# Substitutions in a minibinder for a cupin domain protein

The target is a cupin domain-containing protein from uncultured Oscillibacter sp.

Target sequence: MTLGEHLRALRKQRGYTLKTVAEKAGFTASLISQIERDLVDPPISTLGNISKALDVSLLALIDDDAFLEAFDQNAVTRKDQRVKVGSAEFGAVHSLLNPYKNRKMDVMLIEAEAGGSSGPGFHTHVGEEFEYVIQGIFEVEWNGKTYTLQEGDSLYIDSSKPHRWKNAGEKKMVVLAALIPSKSWPPLADY

Starting binder sequence: GMIELIKEIEKTVKKVKNKELKKFLTPVIEDLKRAVREGSPATENIYPVVAHSLLDFALDHPEDKEVDRVVKRVVKLVLRLLREYRASQ

Computed backbone of the complex, before any changes:
């Protein structure tokens, strides 16, 4: 995955337009578009401002080989070869179960101790999401309505509508999630 | 492997003309060589620490084209060292 592809994925994951990122970073939408298409090699200072606008570390933005070892695998991802992604800030760990380059979908395991969540903010992104509760109690707010799922329950939503989730139980929550289309996830950013 | 990546970093630094950059990179190379030589879990954090330090140096010199080019190259090589270390575990 190139720097431009990684930048575009992060921007879209946050629901930002080119204009929004450009305004936040202090550049033009045309420049952000050129970077995303790998048409220019921007200086580190430009990437620094863009990374701040996207709320990611600069190192996490420019590390474009995070999945190389996982992509050397055949069709099978072993348990110890999962790739932890995103952020653990709100007490949840996302493990990508299909960490292959050019994948069309994301399949991940979400693990959250009591009090763990997706955070206080709502998320939106293009596509559809499926969740299956392996263990615990999964509470999701989607499009202004709250659903509580127990072990064995599943959810299928239009992810373009505002959503967030939390572990509503007192024990560890384990959820299998599938998202389409795939997103470019940074490795878990503890650089 | 990792020895070849260190040699690429050394070659890059040897060609640096900016004196401040070269002074900054000299101890950085020694830290990287030590981390590769020791190859222990205690030294794994050297790679991301060095990468952040390199990026901070470049952010402090935002208009210097040599700094930008050299830091971009060395950061990529340092991240390759980290990945090679992890693959060997």
């Amino acid at each position: 995955m190139t720097l431009g592809e990684h930048l575009r994925a992060l921007r879209k994951q946050r629901g930002y337009t080119l204009k929004t990122v450009a305004e936040k970073a202090g550049f033009t939408a045309s420049l952000i578009s050129q970077i995303e298409r790998d048409l220019v090699d921007p200086p580190i200072s430009t990437l620094g401002n863009i990374s701040k606008a996207l709320d990611v570390s600069l190192l996490a933005l420019i590390d474009d080989d995070a999945f190389l070892e996982a992509f050397d695998q055949n069709a099978v991802t072993r348990k110890d070869q999962r790739v932890k992604v995103g952020s653990a800030e709100f007490g949840a760990v996302h493990s990508l179960l299909n960490p292959y380059k050019n994948r069309k979908m994301d399949v991940m395991l979400i693990e959250a101790e009591a009090g763990g969540s997706s955070g206080p903010g709502f998320h939106t992104h293009v596509g559809e999401e499926f969740e299956y509760v392996i263990q615990g109690i999964f509470e999701v707010e989607w499009n202004g309505k709250t659903y509580t799922l127990q072990e064995g329950d599943s959810l299928y939503i239009d992810s373009s509508k505002p959503h967030r989730w939390k572990n509503a139980g007192e024990k560890k929550m384990v959820v299998l999630a599938a998202l389409i289309p795939s997103k470019s996830w940074p490795p878990l950013a503890d650089y | 492997g990792m020895i070849e990546l260190i040699k690429e970093i050394e070659k890059t630094v040897k060609k640096v003309k900016n004196k401040e950059l070269k002074k900054f990179l000299t101890p950085v190379i020694e830290d990287l060589k030590r981390a590769v030589r020791e190859g222990s879990p205690a030294t794994e954090n050297i790679y991301p620490v060095v990468a952040h330090s390199l990026l901070d140096f470049a952010l402090d010199h935002p208009e210097d084209k040599e700094v930008d080019r050299v830091v971009k190259r060395v950061v990529k090589l340092v991240l390759r060292l980290l990945r090679e270390y992890r693959a060997s575990q």

Binding was never measured; every structure and effect here comes from a structure prediction model.

## Binder helices 3 and 4

What would you expect E44Q and H52N, both in helix 3, to do to the strength of binding?

Prediction: They probably strengthen it, and this design becomes the parent sequence. E44 has no steady contact, whereas Q44 rests against target F67. N52 keeps the histidine's contact with target L59 and adds target K101. The binder also shifts, bringing helix 2 against target V85 and W185. Neutral amides may suit this partly nonpolar surface, but neither substitution can take the credit alone.

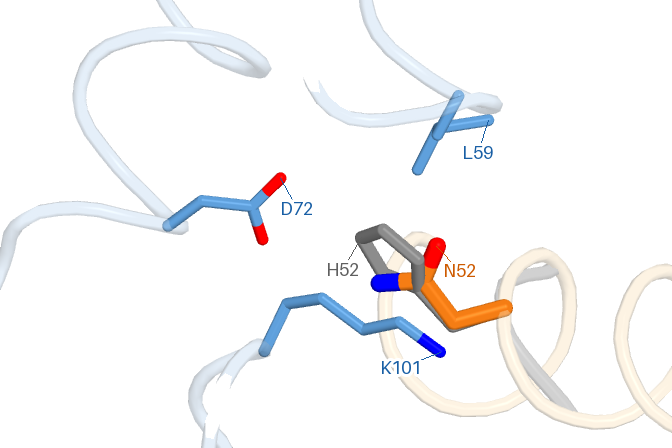
H52N near target L59, D72 and K101, with the old binder overlaid on the new pose, the old side chain gray, the new one orange and target residues blue. Throughout, dashed lines are the polar contacts of just the one model drawn; only those that persist from model to model count as bonds in the text.

Is binding better after R83I in helix 4, or not?

Prediction: Not better. It is worse, so R83 stays. The arginine forms a salt bridge with target D63, while isoleucine finds no lasting partner. The binder moves, and helix 2 leaves target V85 and W185. This acidic loop seems to call for a positive side chain.

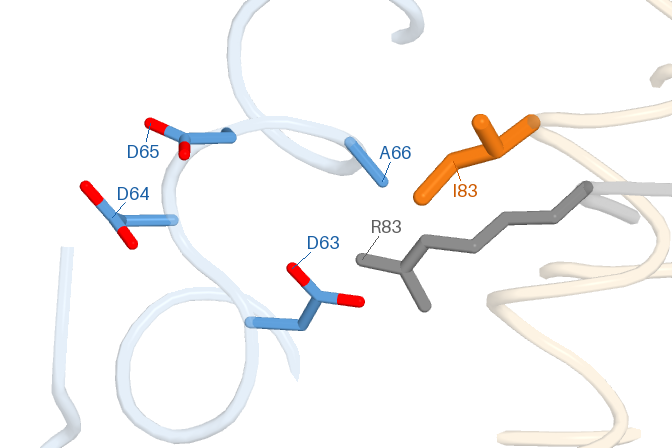
R83I beside target D63, D64, D65 and A66.

## Binder helix 2 and its neighbours

How would you describe the impact of F24Q in helix 2 with V50D in helix 3?

Prediction: Negative, most likely, and neither is kept. F24 and V50 both lie against target W185, and neither replacement holds a target contact. As the binder shifts, V28 loses the tryptophan too. Polar side chains are probably poor partners for its large aromatic ring.

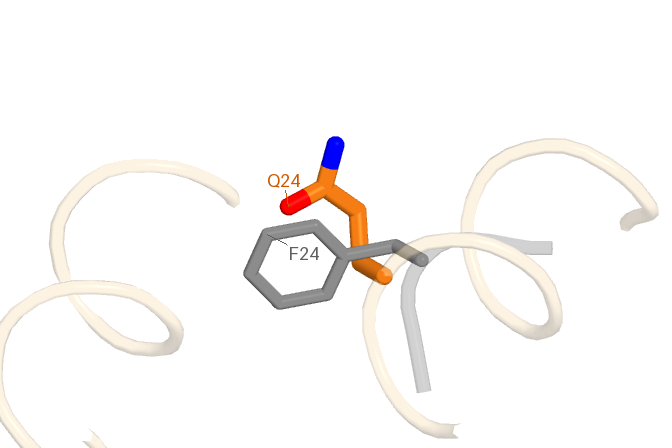
F24Q with the old binder overlaid on the new pose and no target residue near enough to draw.

Would the D31M variant, changed in helix 2, bind better or worse than the parent sequence?

Prediction: Neither; about the same, so the parent sequence stands. D31 touches target V85 and W185 and hydrogen-bonds to W185 and the G86 backbone. Methionine gives these up to lie on target P187 and A189, while F24 and V28 lose W185. New nonpolar packing may roughly offset the losses.

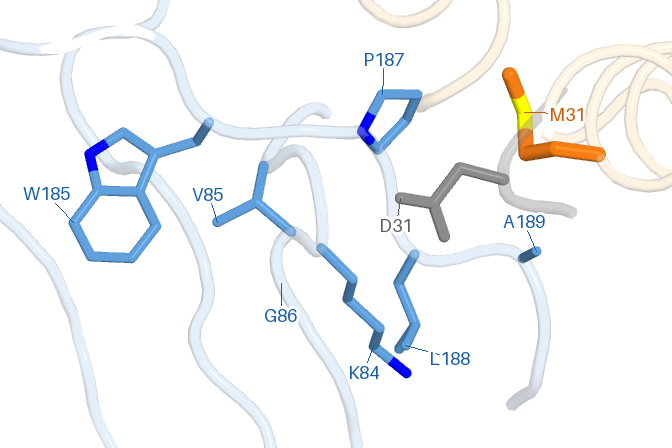
D31M among target V85, G86, W185, P187 and A189.

State whether K23R in helix 2 is favourable or unfavourable for binding.

Prediction: Neither; it looks neutral and is not adopted. The positive charge is preserved, and neither side chain engages the target steadily in this pose.

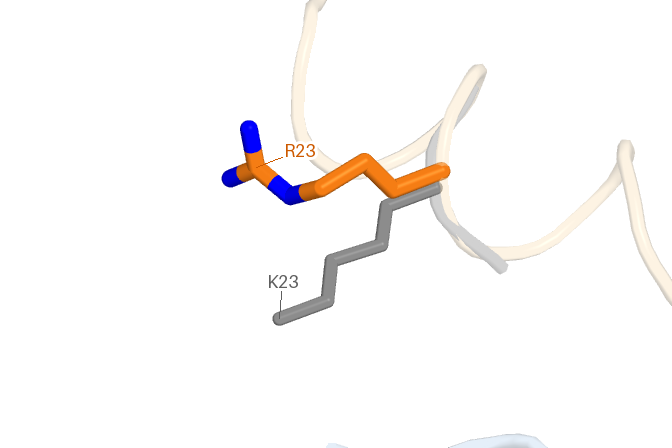
K23R, with no target residue within drawing range.

What, if anything, would you expect V28A with D31M to do to binding?

Prediction: Probably nothing, and the parent sequence is unchanged. Shortening V28 in helix 2 removes its contact with target W185. This time M31 lies on target V85 and W185, without the aspartate's hydrogen bonds. The valine's contact appears dispensable, at least alongside methionine.

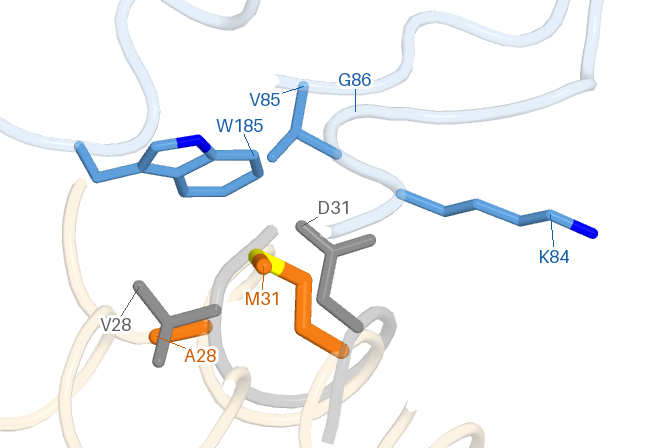
V28A and D31M near target K84, V85, G86 and W185.

Is binding better after P27G with D31M, or not?

Prediction: Better, yes, and both enter the parent sequence. P27 in helix 2 rests on target A189, which glycine only grazes. M31 trades the aspartate's hydrogen bonds for packing against target V85, L188 and A189. Binder E38 gains a salt bridge with target K84 and P48 meets target F67, although V28, V49 and V50 lose W185. Since D31M alone is neutral, P27G appears to matter, at least in this pairing. Removing the rigid proline ring may let the target's tail settle around the methionine.

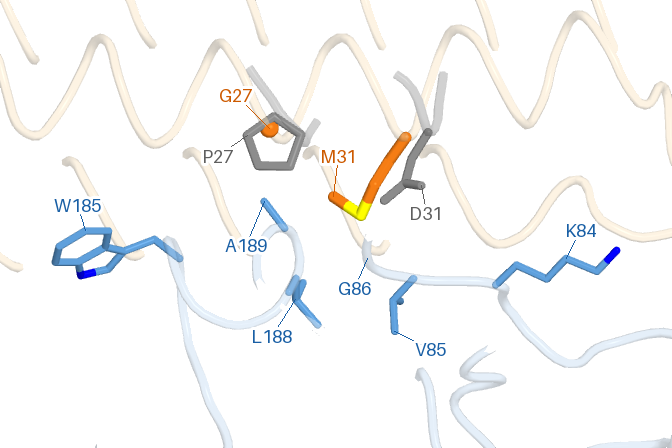
P27G and D31M near target V85, W185, L188 and A189.

How would you describe the impact of E38A, in the loop after helix 2?

Prediction: Negative, most likely, so E38 remains. Alanine cannot form the salt bridge with target K84. M31 also loses target V85, I46 loses target V83 and P48 loses target F67, so the cost may reflect this wider loosening as well as the missing charge.

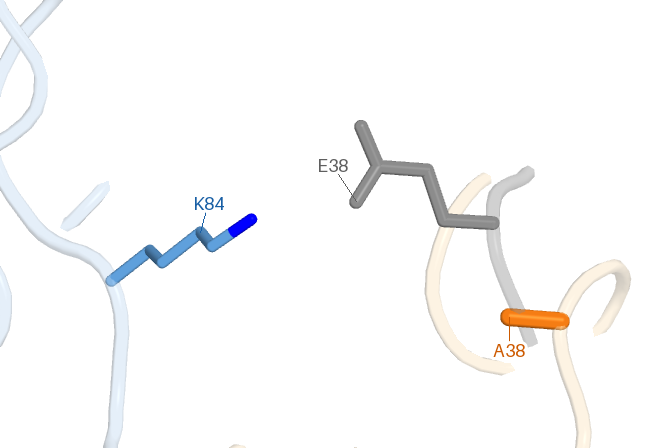
E38A beside target K84.

## Binder helix 3 and its surroundings

Would a variant with E20K in helix 2 and L55E in helix 3 bind better or worse than the parent sequence?

Prediction: Far worse, and it is dropped. E20 touches target W185, and K20 does not. L55 nestles among target I44, L58, L59 and I62. Glutamate keeps L58 and L59 and hydrogen-bonds to the L59 backbone, but loses both isoleucines, and the binder shifts. A charge in this hydrophobic patch is a plausible cause, though L55E is not tested alone.

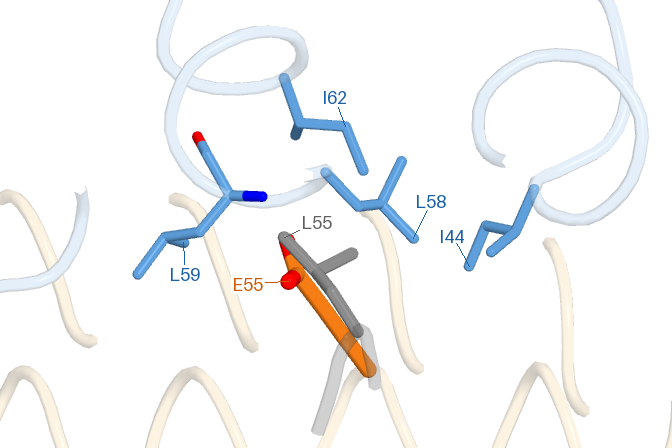
L55E against target I44, L58, L59 and I62.

State whether F24H in helix 2 with L59F in helix 3 is favourable or unfavourable.

Prediction: Unfavourable, so neither is retained. F24 covers target W185 and P186, whereas the more polar histidine only brushes P186. Binder L59 contacts target I44 and L58, but phenylalanine lies on target S45, G48 and N49 instead, perhaps because its ring does not fit the leucine's place. Either loss could explain the result.

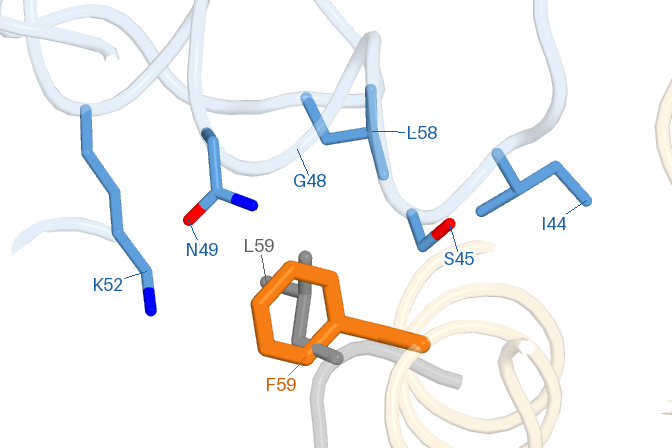
L59F near target I44, S45, G48, N49 and L58.

What would you expect L55V in helix 3 with D68I in helix 4 to do to binding?

Prediction: They probably weaken it greatly, and both are discarded. In the parent sequence, L55 fills the hydrophobic patch, while D68 touches target P43 and hydrogen-bonds to the target's I44 backbone. Valine has less reach, and an isoleucine side chain cannot hydrogen-bond. The variant has no reliable modelled pose, so these explanations remain tentative.

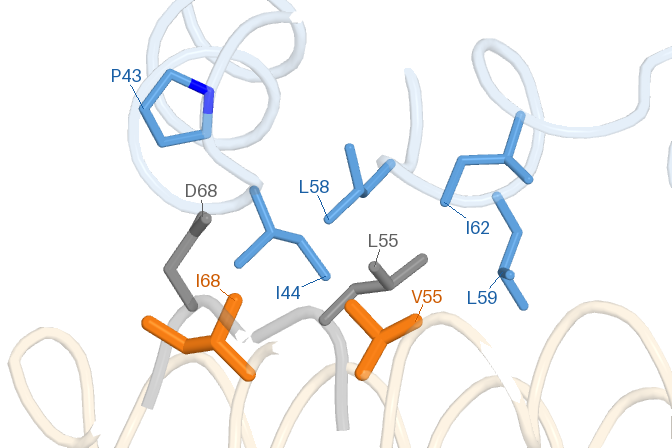
L55V and D68I with target P43, I44, L58, L59 and I62.

Is binding better after the reversion Q44E in helix 3, or not?

Prediction: Not better; essentially unchanged, and Q44 stays. Both side chains lie against target F67, so charge seems to matter little here. This hints that the earlier gain owes more to H52N, although the surrounding sequence now differs.

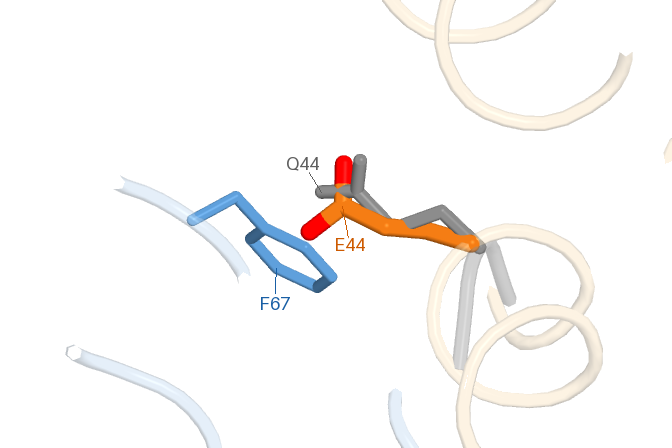
Q44E beside target F67.

How would you describe the impact of M31K in helix 2 with the reversion N52H in helix 3?

Prediction: Negative, most likely, so M31 and N52 are kept. Lysine abandons target V85, L188 and A189 to touch P187 and hydrogen-bond to its backbone. Histidine keeps target L59 but swaps packing on K101 for a backbone hydrogen bond. The binder shifts, and Q44 and N45 lose target F67 and F71. Charge at 31 or bulk at 52 could be responsible.

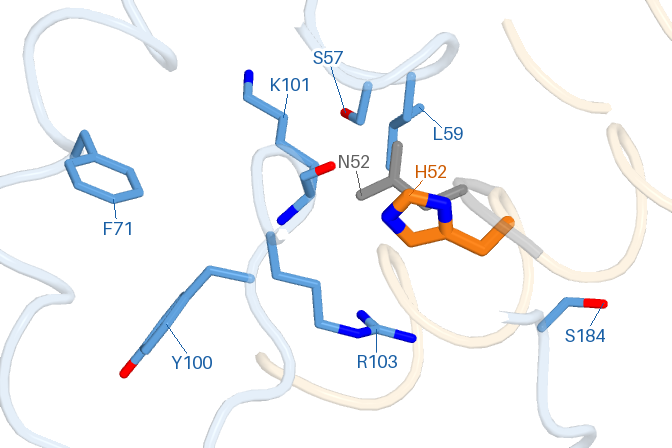
N52H near target L59, F71, Y100, K101 and S184.

## Charged positions on binder helices 2 and 4

Would a variant with E20A in helix 2 and R83K in helix 4 bind better or worse than the parent sequence?

Prediction: Neither; about the same, and it is not carried forward. A20 loses the glutamate's contact with target W185, which M31 picks up. K83 preserves the salt bridge with target D63. Considered alongside R83I, this suggests that positive charge matters more than arginine itself.

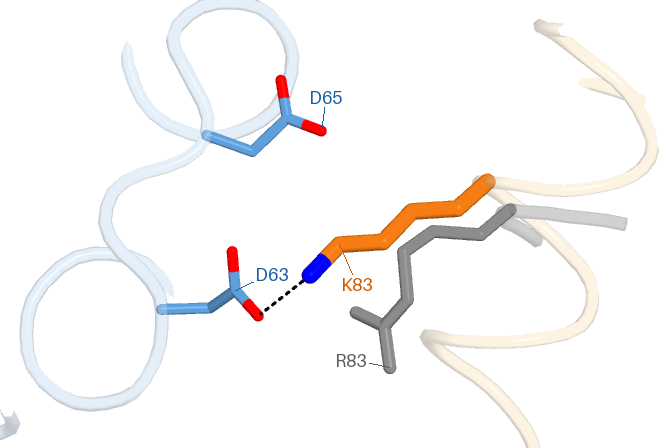
R83K beside target D63 and D65.

State whether R34E in helix 2 is favourable or unfavourable for binding.

Prediction: Favourable, and it joins the parent sequence. R34 only skims the target from K84 to A88, and E34 has no steady contact. Elsewhere, F24 gains target L188, M31 exchanges L188 for W185, and S53 meets target S184. Reversing the charge near target K84 might help, but direct contacts do not explain the gain. The salt bridge from E38 to K84 disappears, so it is apparently not essential.

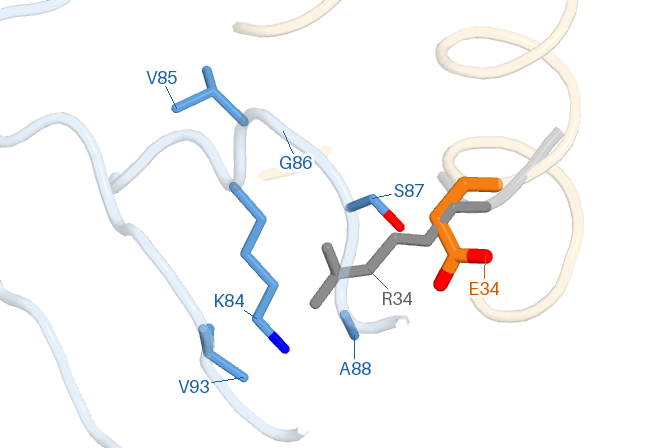
R34E near target K84, V85, G86, S87 and A88.

## The whole interface

The best design carries P27G, D31M, R34E, E44Q and H52N. It is predicted to bind far better than the starting binder, with a confidently modelled interface.

Final binder sequence: GMIELIKEIEKTVKKVKNKELKKFLTGVIEMLKEAVREGSPATQNIYPVVANSLLDFALDHPEDKEVDRVVKRVVKLVLRLLREYRASQ

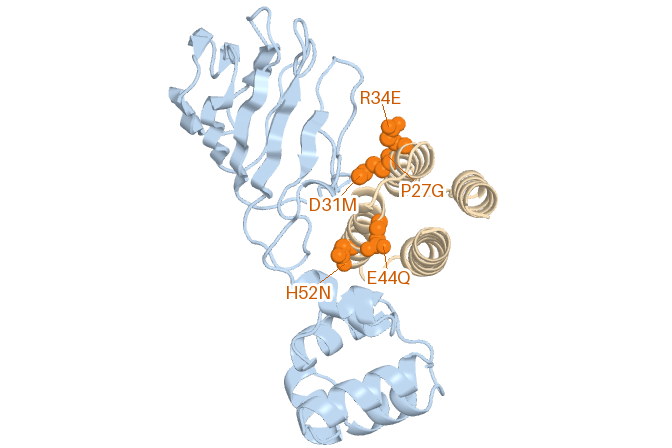
The final complex, with the target pale blue, the binder pale orange and the substituted side chains as orange spheres.

The predictions favour aliphatic side chains on the patch formed by target I44, L58, L59 and I62, especially leucines at binder positions 55 and 59. At its rim, binder D68 and K72 hydrogen-bond to the target's backbone, and K72 pairs with target D41. Binder 83 favours arginine or lysine opposite target D63. Asparagine at binder 52 suits target L59 and K101, while binder 44 accepts glutamine or glutamate against target F67.

Along the target's tail, from W185 to L188, the predictions favour nonpolar packing from binder F24 and M31, the latter accompanied by G27. Nearby, glutamate is preferred to arginine at binder 34 and to alanine at 38.

Avoid isoleucine at binder 83. On the less direct evidence of paired substitutions, also avoid a charged or shorter residue at 55, an aromatic ring at 59, polar replacements at 24 and 50, lysine at 31, histidine at 52 and isoleucine at 68.